# An antibody Fv against S-adenosylmethionine decarboxylase proenzyme

Target, S-adenosylmethionine decarboxylase proenzyme from Chloroflexota: MTVQVNTLKLGEHFICDLSDCDRELLLDAERASELFTRAVDESGLTIVNKGFYKFNPHGFTCFLLLAESHASLHAWPEYGYCAIDLFTCNLSLDISPLVGRLQELFGAKHCSVYHLDRAAEVREPVLI

Starting Fv: VH: QVQLLQGGAGLLKPSETLSLTCAVYGGSVSEYSWSWIRQPPGKGLEWIGEINPIGFTYYNPSLESRISISVDTSKNQVFLRVRFVTAADTAVYFCSGEGFDLDTKIYFSIWGQGTMVTVSS VL: DIVMTQSPLSLPVTPGEPASISCRSSQSLESAIDKNRLVWYLQKPGQAPHLLIYLASKRYSGVPGRFSGSGSGTDFTLKISRVEVEDVGVYYCMQIHSKVDTFGQGTKLEIK

Predicted starting complex, target first:
């Protein structure tokens, strides 16, 4: 029998790789950022602030500060690839459908997902 | 201008492994998606599979257990292997490249000349 | 897999007259951003296929203006406004919407 004393889950983290995305969409960084923002909003997460940066010659980063944590998107149009972090401390909300929605919106033929519980273990303190 | 030159063995015995190459000139193999397509004599086109710029592969489910597609960036080449061939694998095999020029937003499509592969009975 | 069905499979045409080829998919090829992921190829006798139309309606570079593509969802059409002798060959539609690409059966265009 495993005792669940001190098992703590404070957040869920989805680390998503989208491949074979629509490259023309990823070149339209403002539109792609807006689609990402809308999808996150429609999933029930509360957006507090937004950061957006376009790289030269291509690519962009969109970062959404959430009341419950964050969501981020890094786009590489040259590879048709997006790296996505979805982190939420709102454990009453299931955001796994958001991953499928993002795959559809960005036209990705493949999506690889790692799902991590945050603060799932209490670690020994390290004195520095 | 990107050009494709196909190579590899054209005559095989049953159960052998088909190995085909597609050499890429005038462009980088790592910047495009590459597909293999075959056409049995007198029949239509059949998609075999694809490898994308980050190395992920998609295969026709009917062939998936026998197929591998790979890229060698040092040789600037795309490869197709088909294991355990039978007479049903007799076809012309094509390699095809797809890309999207980020500056001009122009779609790129190019096909190799085709390699006739015959599997004896 | 998405099944692609072309009609007609054989299309005899008099030079100078129009031609129309239909392609139907078993599932919608429309993306969430309203792009239709269908392409048209022509394979002339003895040659590899070459691209005519992408995204259902966009003409590939160097393709004559007499070729046009239309349609959305599950129903797509390739039209040749005035067939020329050099247009003979087999026309294929192909979907690139799913992770497994699939071709139609082909339509053989011939001069009668």

The target site combined an acid-rich stretch (D20, D22, E24), hydrophobic side chains (L25, L27, Y79, L105) and a strand carrying K109 and H110. Numbering ran sequentially along each chain. All binding effects were estimated from modeled structures, and neither was tested experimentally. Each mutant was compared with the parent sequence, the best design at that point.

## The CDR-H3, CDR-L1 and CDR-L3 loops

Following swaps of F to L at heavy-chain position 100 and S to T at light-chain position 98, predicted binding was severely impaired. Heavy-chain F100 had rested against target R23, E24 and L27, while light-chain S98 had grazed target K109. The mutant could not be placed reliably, leaving no contacts to explain the loss.

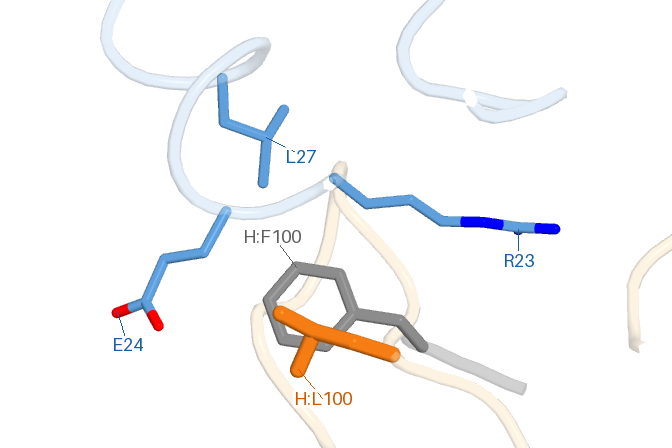
F to L at heavy-chain position 100, overlaid on the parent pose near target R23, E24 and L27, with the old side chain gray, the new orange and target residues blue. Each close-up shows one of several predicted models, with close polar atoms joined by dashes; only those that persist from model to model count as bonds in the text.

Swapping D to S at heavy-chain position 103 and I to T at light-chain position 33 made little difference to predicted binding. Light-chain T33 stayed against target L25 and added a hydrogen bond to target D22. This may have offset the loss of heavy-chain contacts from position 103 to target H58, N52 to target D20 and F56 to target H110. Neither swap was kept.

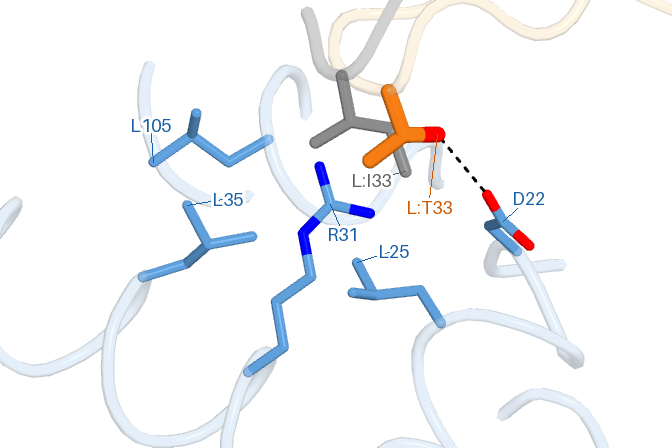
I to T at light-chain position 33, with target D22, L25 and L105.

The mutant with Y to E at heavy-chain position 107 and K to R at light-chain position 35 roughly matched the parent sequence in predicted binding. Like the lysine, light-chain R35 formed salt bridges with target D22 and E24, although it lay near the positive target R31. Heavy-chain E107 only brushed target R23. The parent sequence was retained.

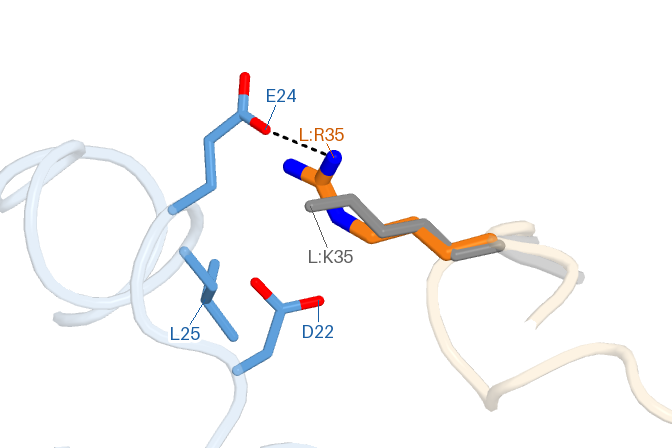
K to R at light-chain position 35, with target D22, E24 and L25.

After light-chain swaps of D to G at position 34 and K to E at position 99, modeled binding improved. Light-chain K99 had skimmed target K109, whereas the glutamate lay against target H110 and hydrogen-bonded to it. An acid plausibly suited the surroundings of a target lysine better. Light-chain position 34 made no lasting contact in either form, though an indirect contribution remained possible. Both swaps were carried forward.

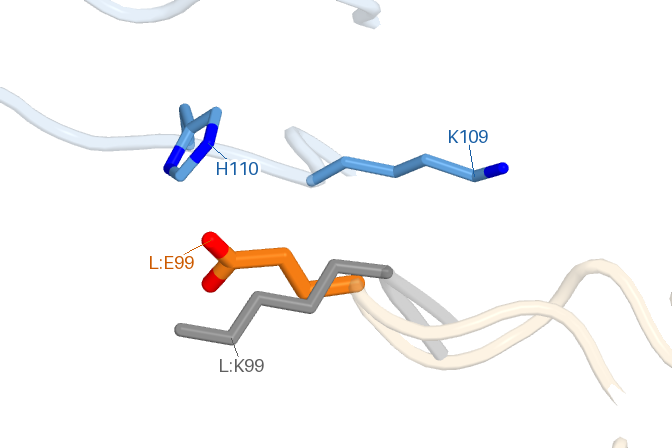
K to E at light-chain position 99, with target K109 and H110.

## The surface around target D22 and L27

For F to E at heavy-chain position 56 with K to Y at light-chain position 35, the predicted consequence was a large loss of binding. The neutral tyrosine still touched target D22 but gave up the salt bridges to target D22 and E24. Heavy-chain E50 also lost its salt bridge to target K109, and heavy-chain Y58 its hold on target D20. New contacts, including a hydrogen bond from heavy-chain E56 to target S19 and a salt bridge from light-chain R37 to target D22, apparently could not compensate. The mutant was discarded.

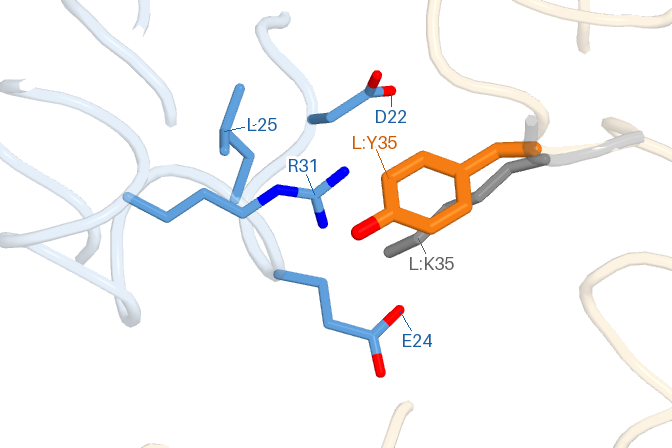
K to Y at light-chain position 35, with target D22, E24, L25 and R31.

The combination of L to F at heavy-chain position 102 and I to Y at light-chain position 96 fell far below the parent sequence in predicted binding and was dropped. Heavy-chain F102 met the same target residues as the leucine (L27, H58, P77 and E78), and light-chain position 96 remained at the fringe of target K109. The rings may have fitted poorly, but the contacts did not explain the decline.

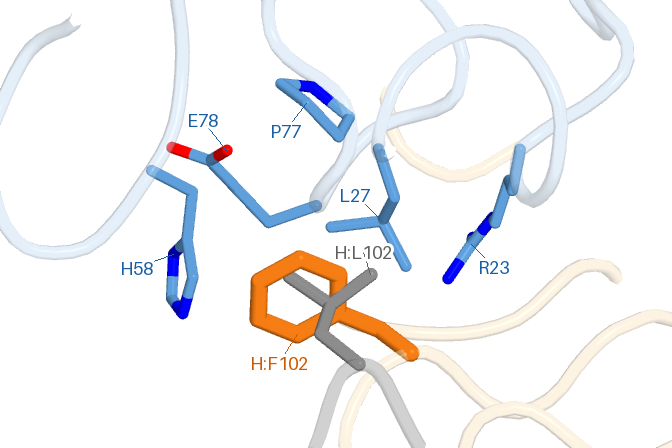
L to F at heavy-chain position 102, with target L27, H58, P77 and E78.

Following F to L at heavy-chain position 100 and R to K at light-chain position 37, computed binding was essentially unchanged. The smaller leucine kept target R23 and E24 but lost target L27, and the lysine scarcely reached target G107. Heavy-chain P53 gained contact with target Y79. Neither swap was kept, but the result suggested that this leucine alone did not account for the first mutant's loss.

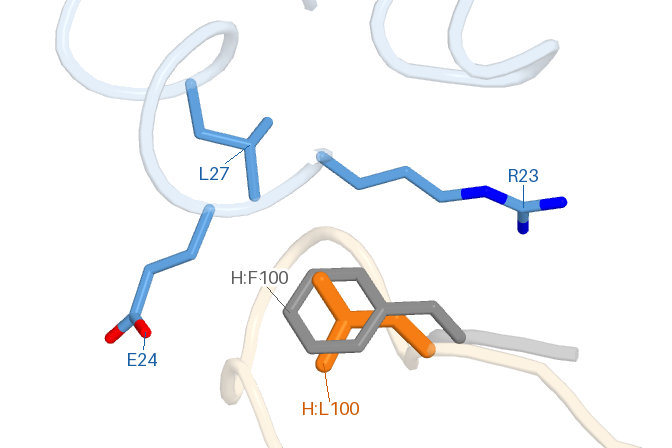
F to L at heavy-chain position 100, with target R23, E24 and L27.

Swapping P to L at heavy-chain position 53 and K to R at light-chain position 35 produced a predicted gain in binding. The leucine settled against target R23 and Y79, which the proline had only grazed, and heavy-chain K105 reached target E24. Light-chain R35 kept the salt bridge to target D22 but not to target E24, and sat near target R31. Since the earlier mutant with this arginine had shown no gain, added nonpolar contact from the leucine was the likelier cause. Both swaps entered the parent sequence.

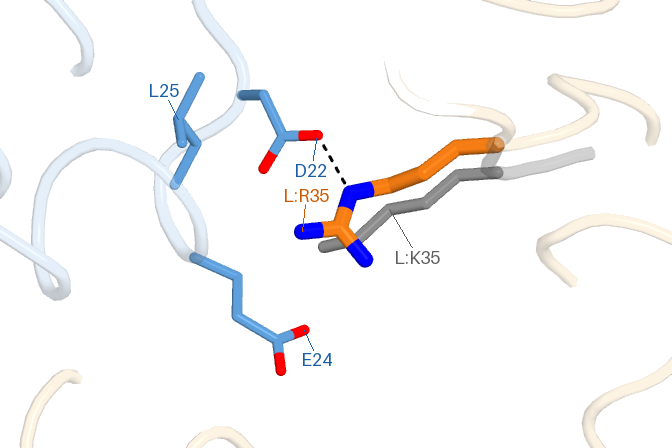
K to R at light-chain position 35, beside target D22, E24 and L25.

## Target K109, D20 and their surroundings

The mutant with L to F at heavy-chain position 102 and D to Y at light-chain position 101 was predicted to bind far worse than the parent sequence. Light-chain Y101 traded the aspartate's salt bridge to target K109 for a hydrogen bond and packing, and heavy-chain E50 lost its bridge to that lysine too. Heavy-chain F102 reached target R23 as heavy-chain F100 lost it. Lost charge pairing, crowding or both could have been responsible, and the mutant was dropped.

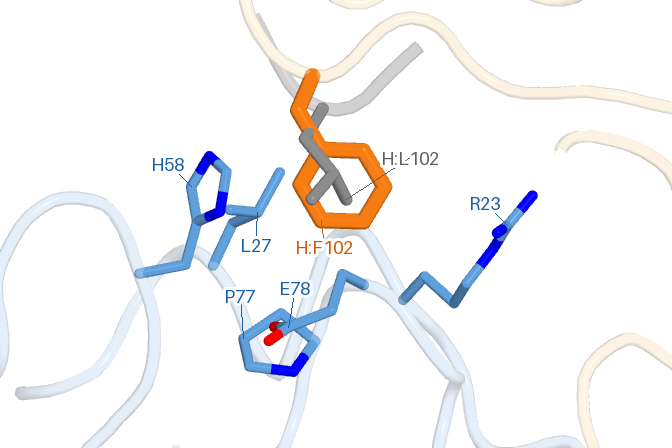
L to F at heavy-chain position 102, with target R23, L27, H58, P77 and E78.

After N to R at heavy-chain position 52 and R to K at light-chain position 35, modeled binding was greatly impaired. Heavy-chain N52 had hydrogen-bonded to target S19. The arginine instead formed a salt bridge with target D20 but brought positive charge close to target K109, and heavy-chain Y58 lost its bond to target S19. Light-chain K35 restored a previously tolerated pairing with target E24, so the heavy-chain swap seemed the likelier liability. Neither was retained.

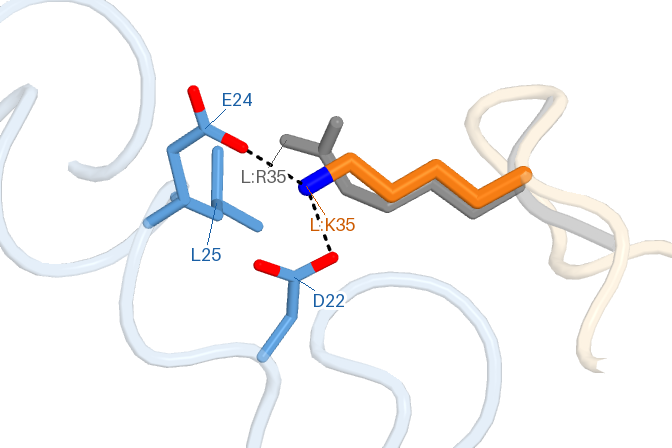
R to K at light-chain position 35, with target D22, E24 and L25.

Swapping F to I at heavy-chain position 100 and D to N at light-chain position 101 led to a predicted loss of binding. The isoleucine no longer reached target L27. The asparagine, similar in size to aspartate but uncharged, hardly met target K109, which again lost its salt bridge with heavy-chain E50 as well. This suggested a need for negative charge there, although the swaps were not separated. The parent sequence stood.

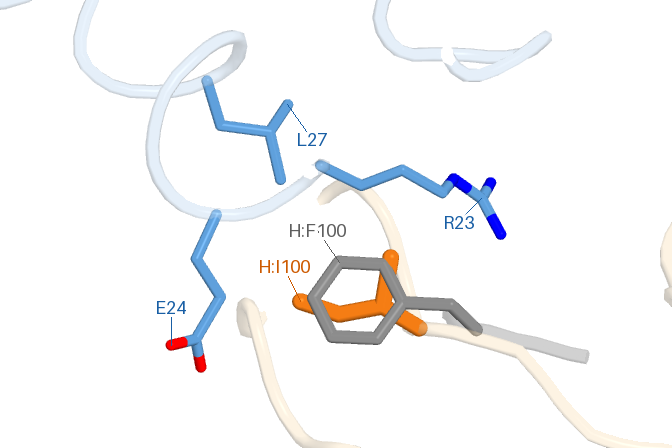
F to I at heavy-chain position 100, with target R23, E24 and L27.

## The light-chain loops

The light-chain pair of L to V at position 29 and K to R at position 58 outperformed the parent sequence in predicted binding. Neither original residue had made a persistent target contact, nor did the valine. Light-chain R58, however, formed a salt bridge with target E24, plausibly through arginine's longer reach. Light-chain I96 also gained a backbone hydrogen bond to target K109, while heavy-chain Y58 lost its bond to target S19 and heavy-chain K105 left target E24. Both swaps were carried forward.

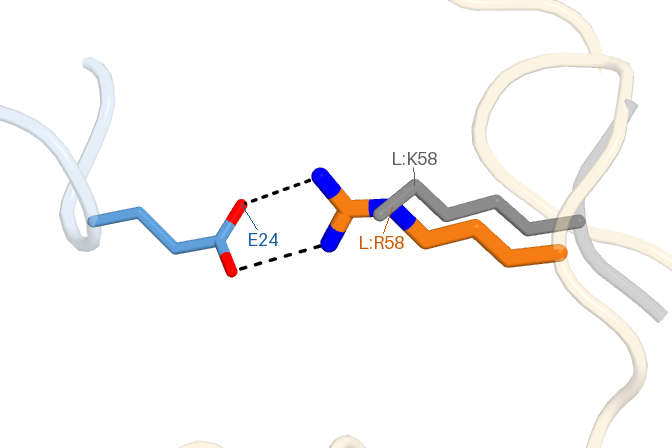
K to R at light-chain position 58, with target E24.

Following light-chain swaps of I to D at position 96 and S to T at position 98, predicted binding stayed about level. Light-chain position 96 kept its backbone hydrogen bond to target K109, which needs no particular side chain, and the threonine remained as peripheral as the serine. Light-chain R37 released target G107 without evident net cost. Neither swap was adopted.

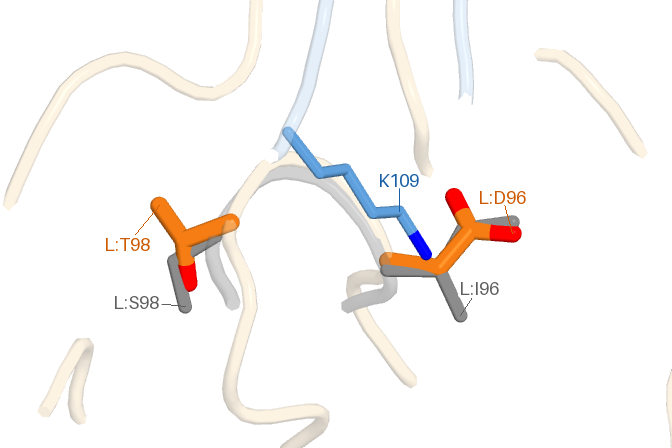
I to D at light-chain position 96 and S to T at light-chain position 98, with target K109.

For D to F at heavy-chain position 103 with A to F at light-chain position 32, the computed result was weaker binding. Light-chain F32 touched target E104 and L105, just as the alanine had. Heavy-chain position 103 lost its hydrogen bond to target H58, but that loss had been tolerated in the serine mutant. Added bulk may have shifted the interface, since hydrogen bonds from heavy-chain Y58 to target D20 and light-chain I96 to target K109 also disappeared. The mutant was discarded.

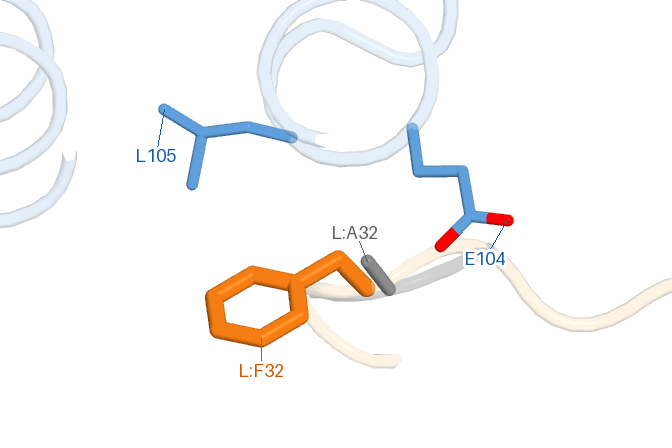
A to F at light-chain position 32, with target E104 and L105.

## The CDR-H2 loop

The heavy-chain pair of I to V at position 54 and Y to F at position 58 about equaled the parent sequence in modeled binding. The valine preserved contact with target Y79 and Y81. The phenylalanine stayed against target H110 but, lacking a hydroxyl, lost the hydrogen bond to target D20. A new bond from heavy-chain N52 to target S19 may have compensated. The parent sequence was kept.

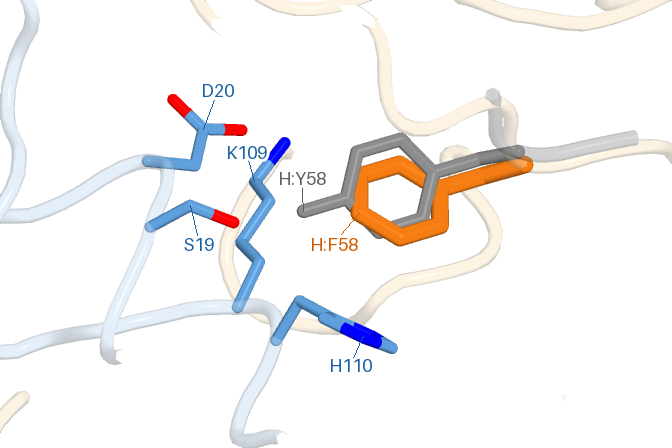
Y to F at heavy-chain position 58, with target S19, D20, K109 and H110.

After F to Q at heavy-chain position 56 and H to L at light-chain position 97, predicted binding was little changed. The glutamine exchanged ring contact with target H110 for a hydrogen bond to target S19, while light-chain position 97 still only brushed target K109. Light-chain R37 moved from target G107 to a salt bridge with target D22, and heavy-chain Y58 lost its bond to target D20. These trades appeared to cancel, and neither swap was kept.

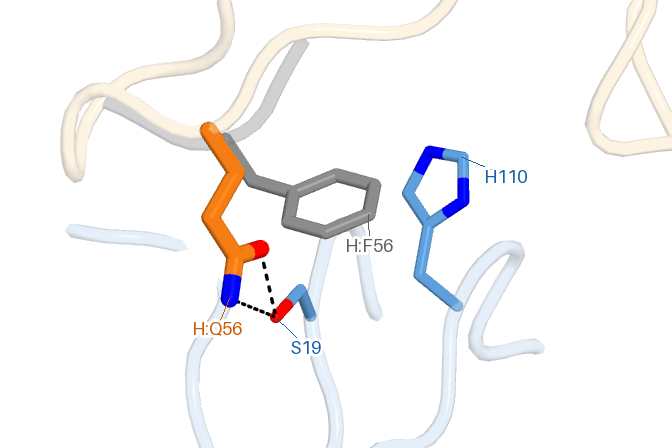
F to Q at heavy-chain position 56, with target S19 and H110.

## The whole interface

The best design carried P to L at heavy-chain position 53, together with light-chain L to V at 29, D to G at 34, K to R at 35 and 58, and K to E at 99. Its interface was modeled with confidence, and it was predicted to bind far better than the starting Fv.

Final Fv: VH: QVQLLQGGAGLLKPSETLSLTCAVYGGSVSEYSWSWIRQPPGKGLEWIGEINLIGFTYYNPSLESRISISVDTSKNQVFLRVRFVTAADTAVYFCSGEGFDLDTKIYFSIWGQGTMVTVSS VL: DIVMTQSPLSLPVTPGEPASISCRSSQSVESAIGRNRLVWYLQKPGQAPHLLIYLASRRYSGVPGRFSGSGSGTDFTLKISRVEVEDVGVYYCMQIHSEVDTFGQGTKLEIK

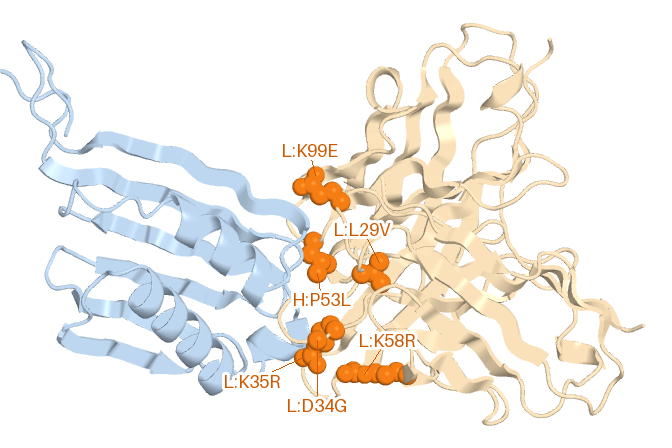
The final complex, with the target pale blue, the binder pale orange and side chains that differ from the start as orange spheres.

The predictions favored complementary charge at this site. Acids at heavy-chain position 50 and light-chain positions 99 and 101 engaged the target strand bearing K109 and H110. Lysine or arginine at light-chain position 35 paired with target D22, and arginine at light-chain position 58 with target E24. They also favored hydrophobic heavy-chain residues: L53 and isoleucine or valine at 54 against target Y79, and F100 and L102 around target L27, with leucine tolerated at 100 in one pairing.

The models disfavored mutants that neutralized light-chain position 35 or 101, put arginine at heavy-chain position 52, enlarged heavy-chain L102 to phenylalanine, or placed rings at both heavy-chain position 103 and light-chain position 32. Because swaps came in pairs, these assignments remained inferences. Overall, the predictions favored preserving the salt bridges to target K109 and D22 while adding contacts from underused positions, and treated individual hydrogen bonds as more exchangeable.